Biochemist: An exposed valine sits among charged and polar residues near the end of a helix in our target, 50S ribosomal protein L29 from Hyphomicrobiales. The binder is a nanobody, numbered sequentially rather than by an antibody scheme.

The target is: MSTSRRQMDRILDKSEMELVDQTRHPALGEIAGKDLAKLIKLLRERRDRARDIAKSQRRNVRGKGTGTAKEGAERGNKEKMSVLSQALQRANKEAARRVNAEA

The starting nanobody is: QVQLVESGGGSVQAGGSLRLSCAASGYTDDDYVMAWFRQAPGKGDERVAVILTFSGTTNYADSVKGRFTISQDNAKNTVYLQMNSLKPEDTALYYCASVSLEDLSPDSYNWGQGTQVTVSS

This is the structural model for those sequences.
């Protein structure tokens, strides 16, 4: 919620930012169902990638050595995971809303 | 093209459990929603559980929350309905359905034939 655009620019690459932007209204409410399903899958893939990278970096920091760069890289991937998880939540909620509205 | 085949129905005593399966084939995209519906004699259809296969998001009718669980396998070709703490009012023809998120109108649904579940007191 509180991550600024400037902070997101530092955390996310351009393609990830484009995905996250689609999870904001009005774009989210207007996106076609096929594209919404694709958006959700892409966001999950990137979130899972960030999670896996952060997990690997945590093992390296704990077991191998010290360095501000290593700790910064892990923090950056944890922040990316958080931003993508929030975007995923918004997209999943919209898909569920559509499915429940048709019921 | 899309074919849905249910299995796992049968008779059980109240308080018992059953697991229904819905095997799907013929999908060309990964944007589909799978659902379990039931129809008891003299009643309309009720959607009891839904899974959005592309996200794993689930939803349940209030009548089954806490007792039924919808899930999918890793290949996402089969969905299951685990039914616990069964009651006589759960007696119904259970059938699965699928629909693309692209077109959620009722005419776009693919329907299975159904499997009977009978719960005796």
């Amino acid at each position: 919620m509180s991550t600024s655009r400037r902070q997101m620019d530092r955390i996310l690459d351009k393609s990830e930012m484009e995905l996250v932007d689609q999870t904001r209204h009005p774009a989210l409410g207007e996106i076609a169902g096929k594209d919404l399903a694709k958006l959700i899958k892409l966001l999950r893939e990137r979130r899972d990638r960030a999670r896996d990278i952060a997990k690997s970096q945590r093992r390296n920091v704990r077991g191998k050595g010290t360095g501000t760069a290593k700790e910064g890289a892990e923090r950056g991937n944890k922040e990316k995971m958080s931003v993508l998880s929030q975007a995923l939540q918004r997209a999943n909620k919209e898909a569920a809303r559509r499915v429940n509205a048709e019921a | 093209q899309v074919q849905l085949v249910e299995s796992g129905g049968g008779s059980v005593q109240a308080g018992g459990s059953l697991r229904l399966s819905c095997a799907a084939s013929g999908y060309t995209d990964d944007d589909y929603v799978m659902a379990w519906f039931r129809q008891a004699p003299g009643k309309g259809d009720e959607r009891v559980a839904v899974i959005l296969t592309f996200s794993g998001t689930t939803n349940y009718a209030d009548s089954v929350k806490g007792r039924f669980t919808i899930s999918q396998d890793n290949a996402k070709n089969t969905v299951y309905l685990q039914m616990n703490s069964l009651k006589p009012e759960d007696t119904a023809l259970y059938y699965c359905a699928s629909v693309s998120l692209e077109d959620l109108s009722p005419d776009s649904y693919n329907w299975g034939q159904g499997t009977q579940v009978t719960v005796s007191s």

Structural biologist: That valine is target V99, and binder V33, L52 and L104 gather around it. All structures and outcomes here are computed, with no experiment behind them. Each step is compared with the parent, the best design so far.

Biochemist: What does L104R in CDR3 do?

Structural biologist: Predicted affinity falls sharply. The leucine lies against target R98, V99 and E102, whereas the arginine variant cannot be placed reliably. It probably loses nonpolar contact and brings a like charge beside R98.

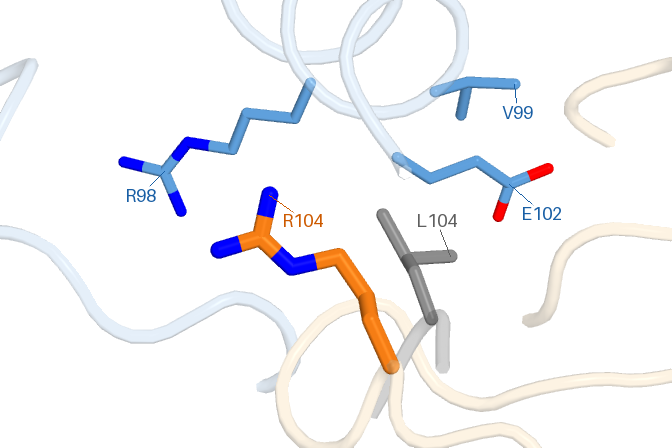
L104R, with the old side chain gray, the new one orange, and target R98, V99 and E102 blue. These views use one predicted model apiece and draw its polar contacts as dashes; some don't hold up in repeat predictions, and the text doesn't count them.

Biochemist: And L101Q, in the same loop?

Structural biologist: It ranks far lower. The leucine covers target G33, L36 and A37, and with glutamine no convincing arrangement emerges. That nonpolar patch seems to offer an amide little in return for shedding water.

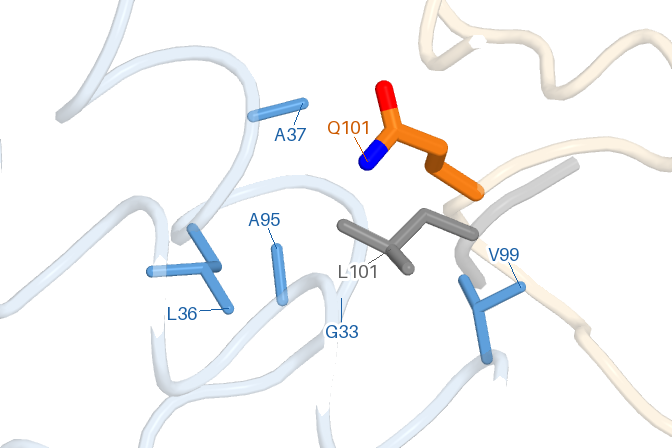
L101Q laid onto the parent's pose, near target G33, L36 and A37.

Biochemist: What about V50S in CDR2?

Structural biologist: Predicted binding is greatly reduced, and the binding mode becomes uncertain. The valine only grazes target V99, so its contacts don't explain this. It may support neighboring binder side chains.

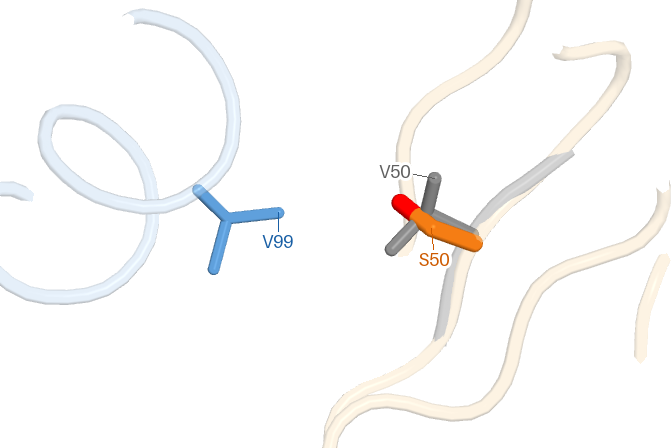
V50S laid onto the parent's pose, beside target V99.

Biochemist: How does the CDR2 pair S55L/N59Y fare?

Structural biologist: It is computed to be strongly unfavorable. Binder S55 skims target I40, R44 and N92, and binder N59 skims target N100. The variant has no dependable placement. Added bulk may crowd the interface, but neither replacement can be singled out.

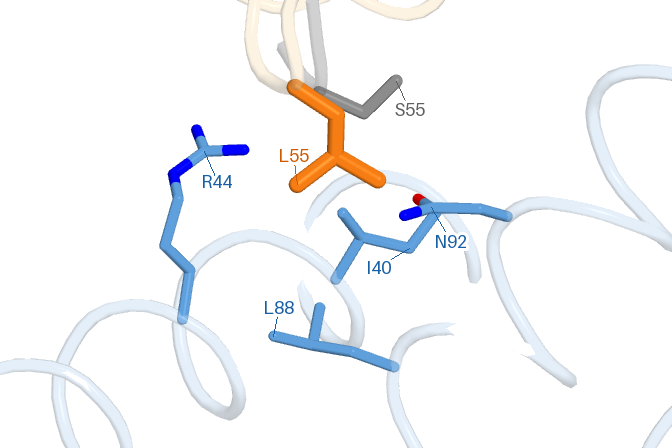
S55L laid onto the parent's pose, with target I40, R44, L88 and N92.

Biochemist: What happens with E102Y in the binder's CDR3?

Structural biologist: Predicted affinity decreases steeply. The glutamate rests against target K34, while tyrosine leaves the complex ill defined. Losing a negative charge near lysine could matter, as could fitting in a ring.

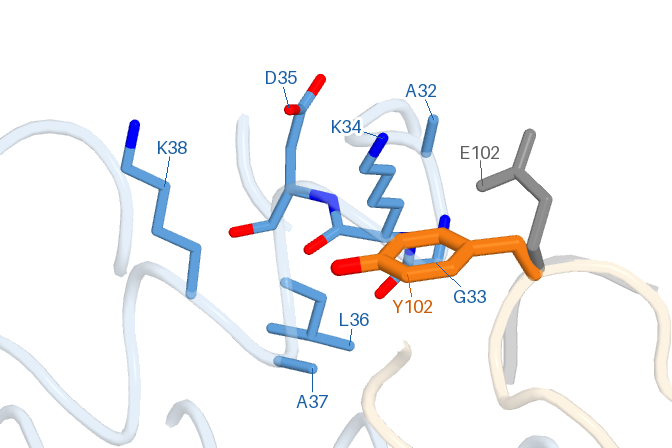
Binder E102Y laid onto the parent's pose, along target A32 through K38.

Biochemist: And V33S in CDR1?

Structural biologist: That ranks far below the parent, which is still the starting design. Binder V33 meets target V99, and the serine variant finds no clear position. A small hydroxyl group is presumably a poor substitute in a contact between two valines.

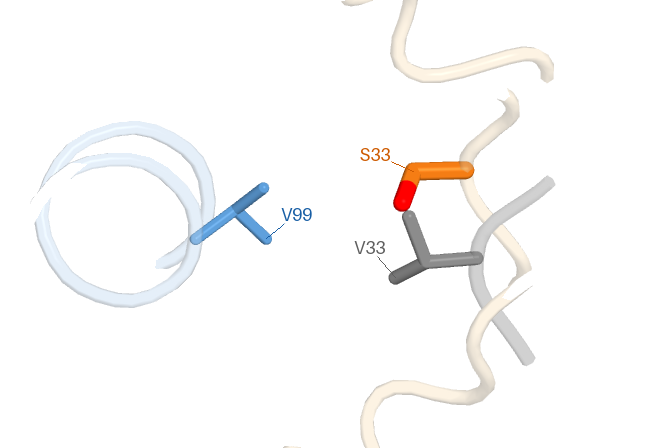
V33S beside target V99.

Biochemist: What comes of L101I/E102D in CDR3?

Structural biologist: Predicted affinity rises, and both replacements are carried forward. Isoleucine keeps target G33 but trades L36 and A37 for A95. Aspartate stays against target K34, adds G33 and hydrogen-bonds to the backbone of both. Keeping the chemistry while adjusting shape may seat the loop better, though the credit can't be divided.

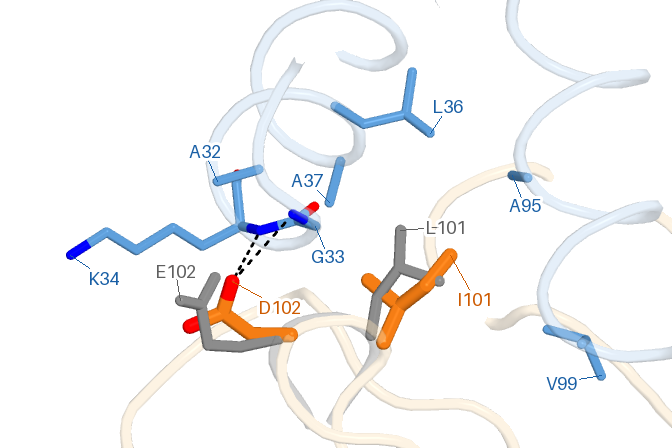
Binder L101I/E102D with target G33, K34, L36, A37 and A95.

Biochemist: How about D31L in CDR1?

Structural biologist: Predicted binding is improved, making this the parent. Aspartate only brushes target K34 and A37, whereas leucine settles against A37, I40 and K41. Those nonpolar side chains and the lysine's hydrocarbon stem plausibly suit it.

The nanobody also shifts. Binder D30 moves its salt bridge from target K41 to R44, binder L52 gains target A96, and binder F54 leaves target A37 and gains N92.

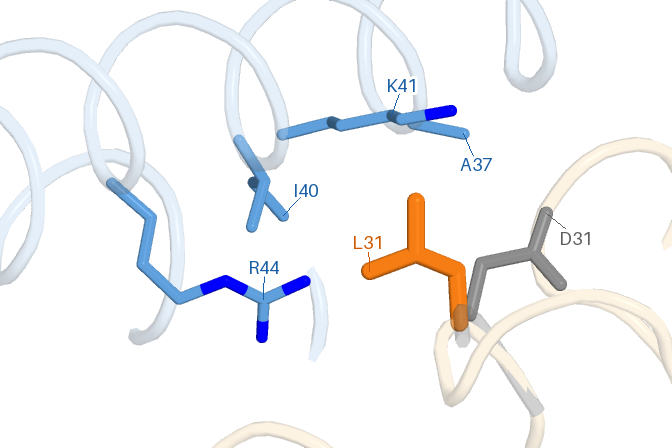
D31L with the old binder laid onto the new pose, near target A37, I40, K41 and R44.

Biochemist: Back in CDR3, what does I101S/L104F give?

Structural biologist: A large fall in predicted affinity. In this parent, binder I101 touches target A37, and binder L104 touches target R98 and V99. The variant has no trustworthy fit. Serine may cover too little or phenylalanine may be too bulky, but this step can't separate them.

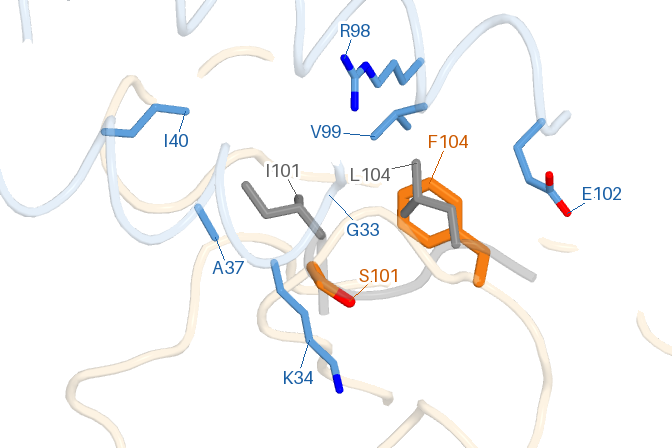
I101S/L104F with target residues including A37, R98 and V99.

Biochemist: And F54R in CDR2?

Structural biologist: It ranks much lower. The ring spans target I40, N92 and A95, bridging both helical stretches of the site. Arginine yields no reliable complex, perhaps because a flexible, charged chain cannot reproduce that flat nonpolar surface.

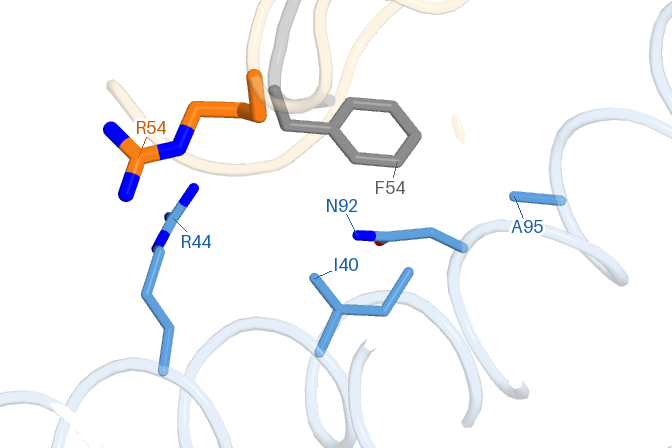
F54R laid onto the parent's pose, among target I40, R44, N92 and A95.

Biochemist: What about V50Q/D102L, across CDR2 and CDR3?

Structural biologist: The pair is computed to be highly unfavorable. Binder V50 lies at the fringe of target V99 and N100, and binder D102 leans on target K34. The variant's placement is unclear. Removing the acid or adding polarity at position 50 could each be responsible.

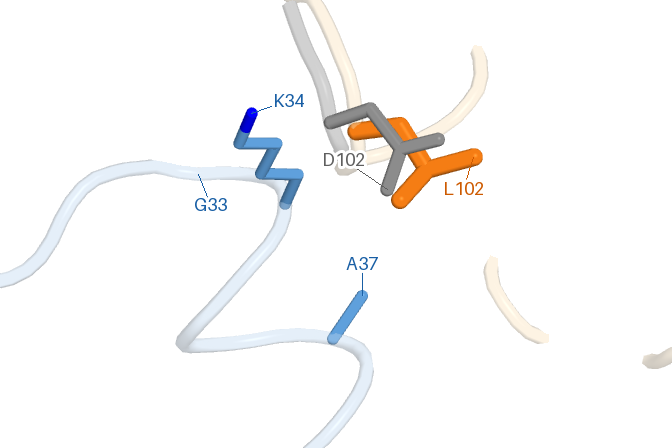
D102L near target G33, K34 and A37.

Biochemist: How does L52Y in CDR2 do?

Structural biologist: Predicted binding is severely reduced. Leucine nestles against target A95, A96 and V99, and tyrosine gives no credible arrangement. The small alanines let the helix approach closely, probably leaving little room for a ring.

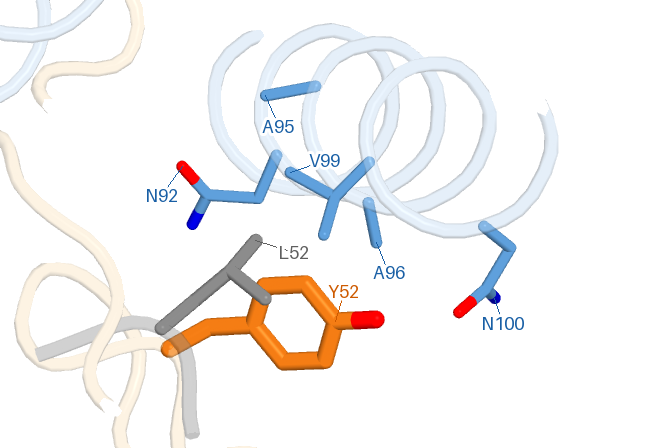
L52Y with target N92, A95, A96, V99 and N100.

Biochemist: And L52M at the same position?

Structural biologist: Predicted affinity decreases, though less than with tyrosine. Methionine keeps target A96 but loses A95 and V99, and binder L31 loses target I40. Being nonpolar seems insufficient here without leucine's compact, branched shape.

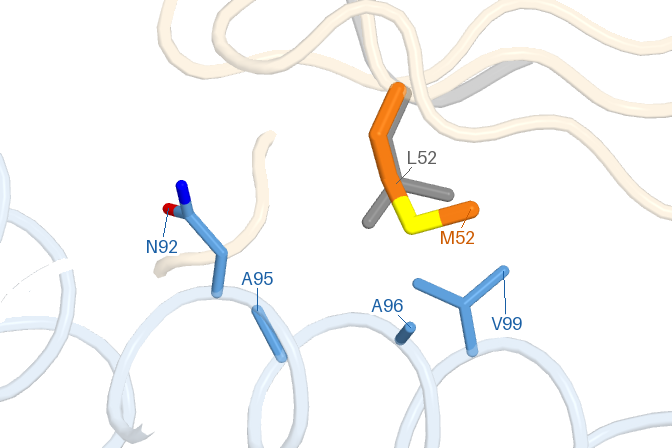
L52M with target N92, A95, A96 and V99.

Biochemist: What does L104Q do in CDR3?

Structural biologist: It ranks far lower. Leucine's contact with target R98 and V99 gives way to an unresolved binding mode. Since glutamine is neutral, charge repulsion can't explain both replacements here, and lost hydrophobic contact is the likelier common cause.

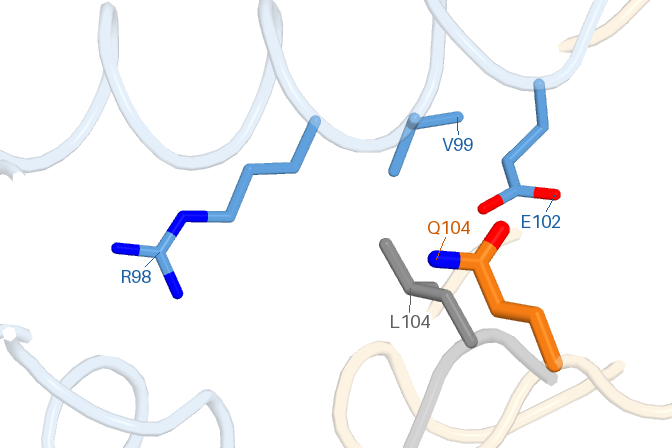
L104Q beside target R98, V99 and E102.

Biochemist: How about L31K/V50F, in CDR1 and CDR2?

Structural biologist: Predicted affinity falls a long way. Lysine keeps target A37 but exchanges I40 and K41 for K34. Phenylalanine presses on target A96, V99 and N100, where valine hardly reaches, while binder L52 loses A96 and V99.

There are gains too: binder D30 switches its salt bridge from target R44 back to K41, binder F54 regains target A37, and binder S55 hydrogen-bonds to target N92. The ring may displace L52, or lysine may suit this basic patch poorly, but neither replacement is isolated.

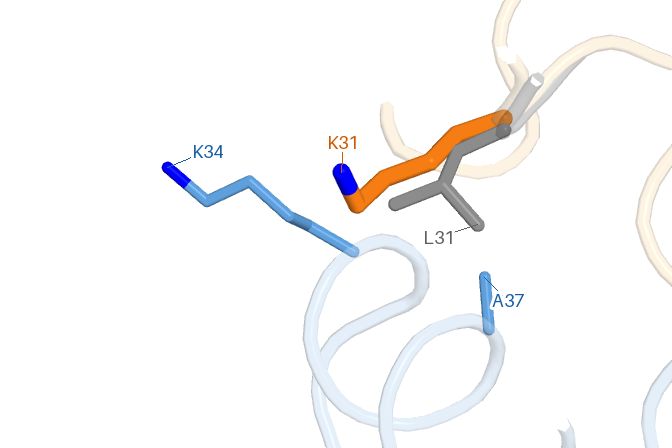
L31K with the old binder laid onto the new pose, near target K34 and A37.

Biochemist: What happens with T57I in CDR2?

Structural biologist: It is computed to be favorable and joins the parent. Threonine scarcely reaches target A96, while isoleucine lies against both N92 and A96. Exchanging the hydroxyl for an ethyl group likely extends the nonpolar surface along this helix.

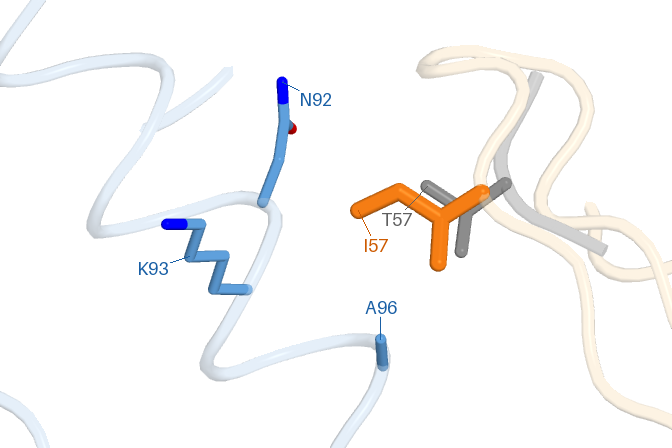
T57I with target N92, K93 and A96.

Biochemist: And S55N/D102N, in CDR2 and CDR3?

Structural biologist: Predicted binding is essentially unchanged, so the parent stays. Binder N55 keeps serine's contact with target N92 and adds a hydrogen bond, binder N102 still meets target K34, and framework R47 loses target A103. The charge at binder position 102 may be dispensable, unless opposing effects cancel.

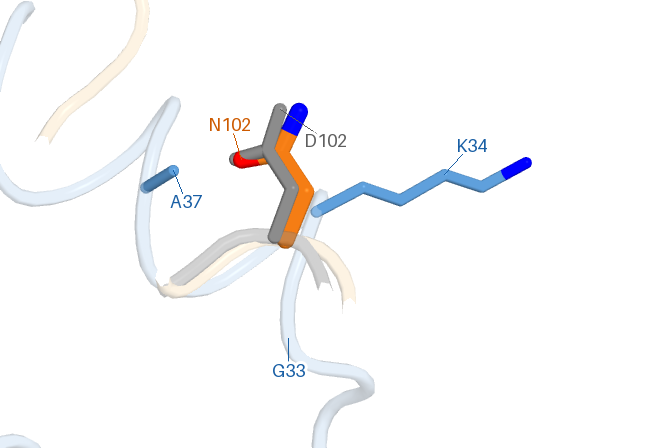
D102N near target G33, K34 and A37.

Biochemist: What about D30S in CDR1?

Structural biologist: It ranks about level with the parent and isn't kept. Despite its earlier salt bridges, the aspartate now only grazes target K41, as does serine, so it seems to contribute little.

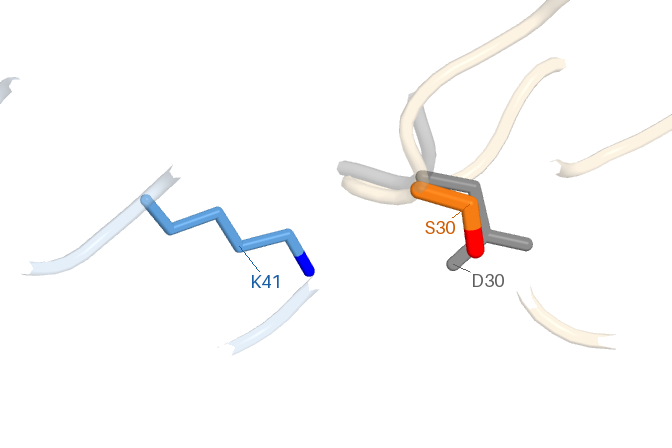
D30S beside target K41.

Biochemist: Which design comes out best overall?

Structural biologist: The one carrying D31L/T57I/L101I/E102D. It ranks far higher than the start, and its predicted interface is moderately confident.

Its sequence is: QVQLVESGGGSVQAGGSLRLSCAASGYTDDLYVMAWFRQAPGKGDERVAVILTFSGITNYADSVKGRFTISQDNAKNTVYLQMNSLKPEDTALYYCASVSIDDLSPDSYNWGQGTQVTVSS

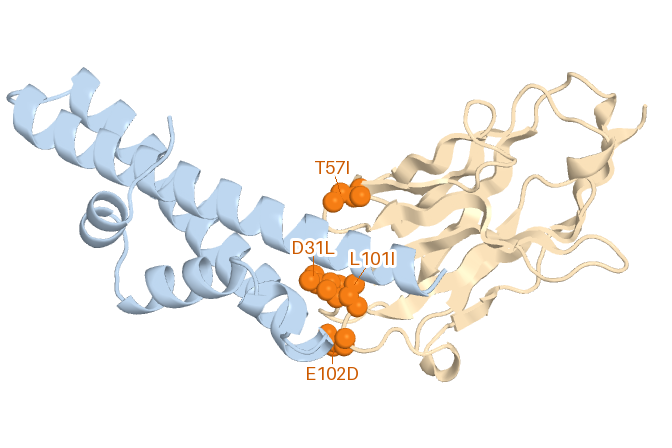
The whole final complex, with the target pale blue, the binder pale orange and the side chains of D31L/T57I/L101I/E102D as orange spheres.

Biochemist: So what does this target want from a binder?

Structural biologist: The predictions favor closely fitted nonpolar side chains. Binder V33, L52 and L104 surround target V99, and binder F54 bridges target I40 and A95. Binder L31 and I101 cover target A37, while binder I57 reaches target N92 and A96. At the edges, framework R47 hydrogen-bonds to target N100 and the V99 backbone, and a short polar residue at binder position 102, aspartate or perhaps asparagine, suits target K34.

The predictions disfavor polar or charged replacements at binder positions 33, 50, 54, 101 and 104, tyrosine at 52 or 102, and methionine at 52. They favor keeping that core and placing branched aliphatic side chains at 31 and 57, where polar ones only skim the target.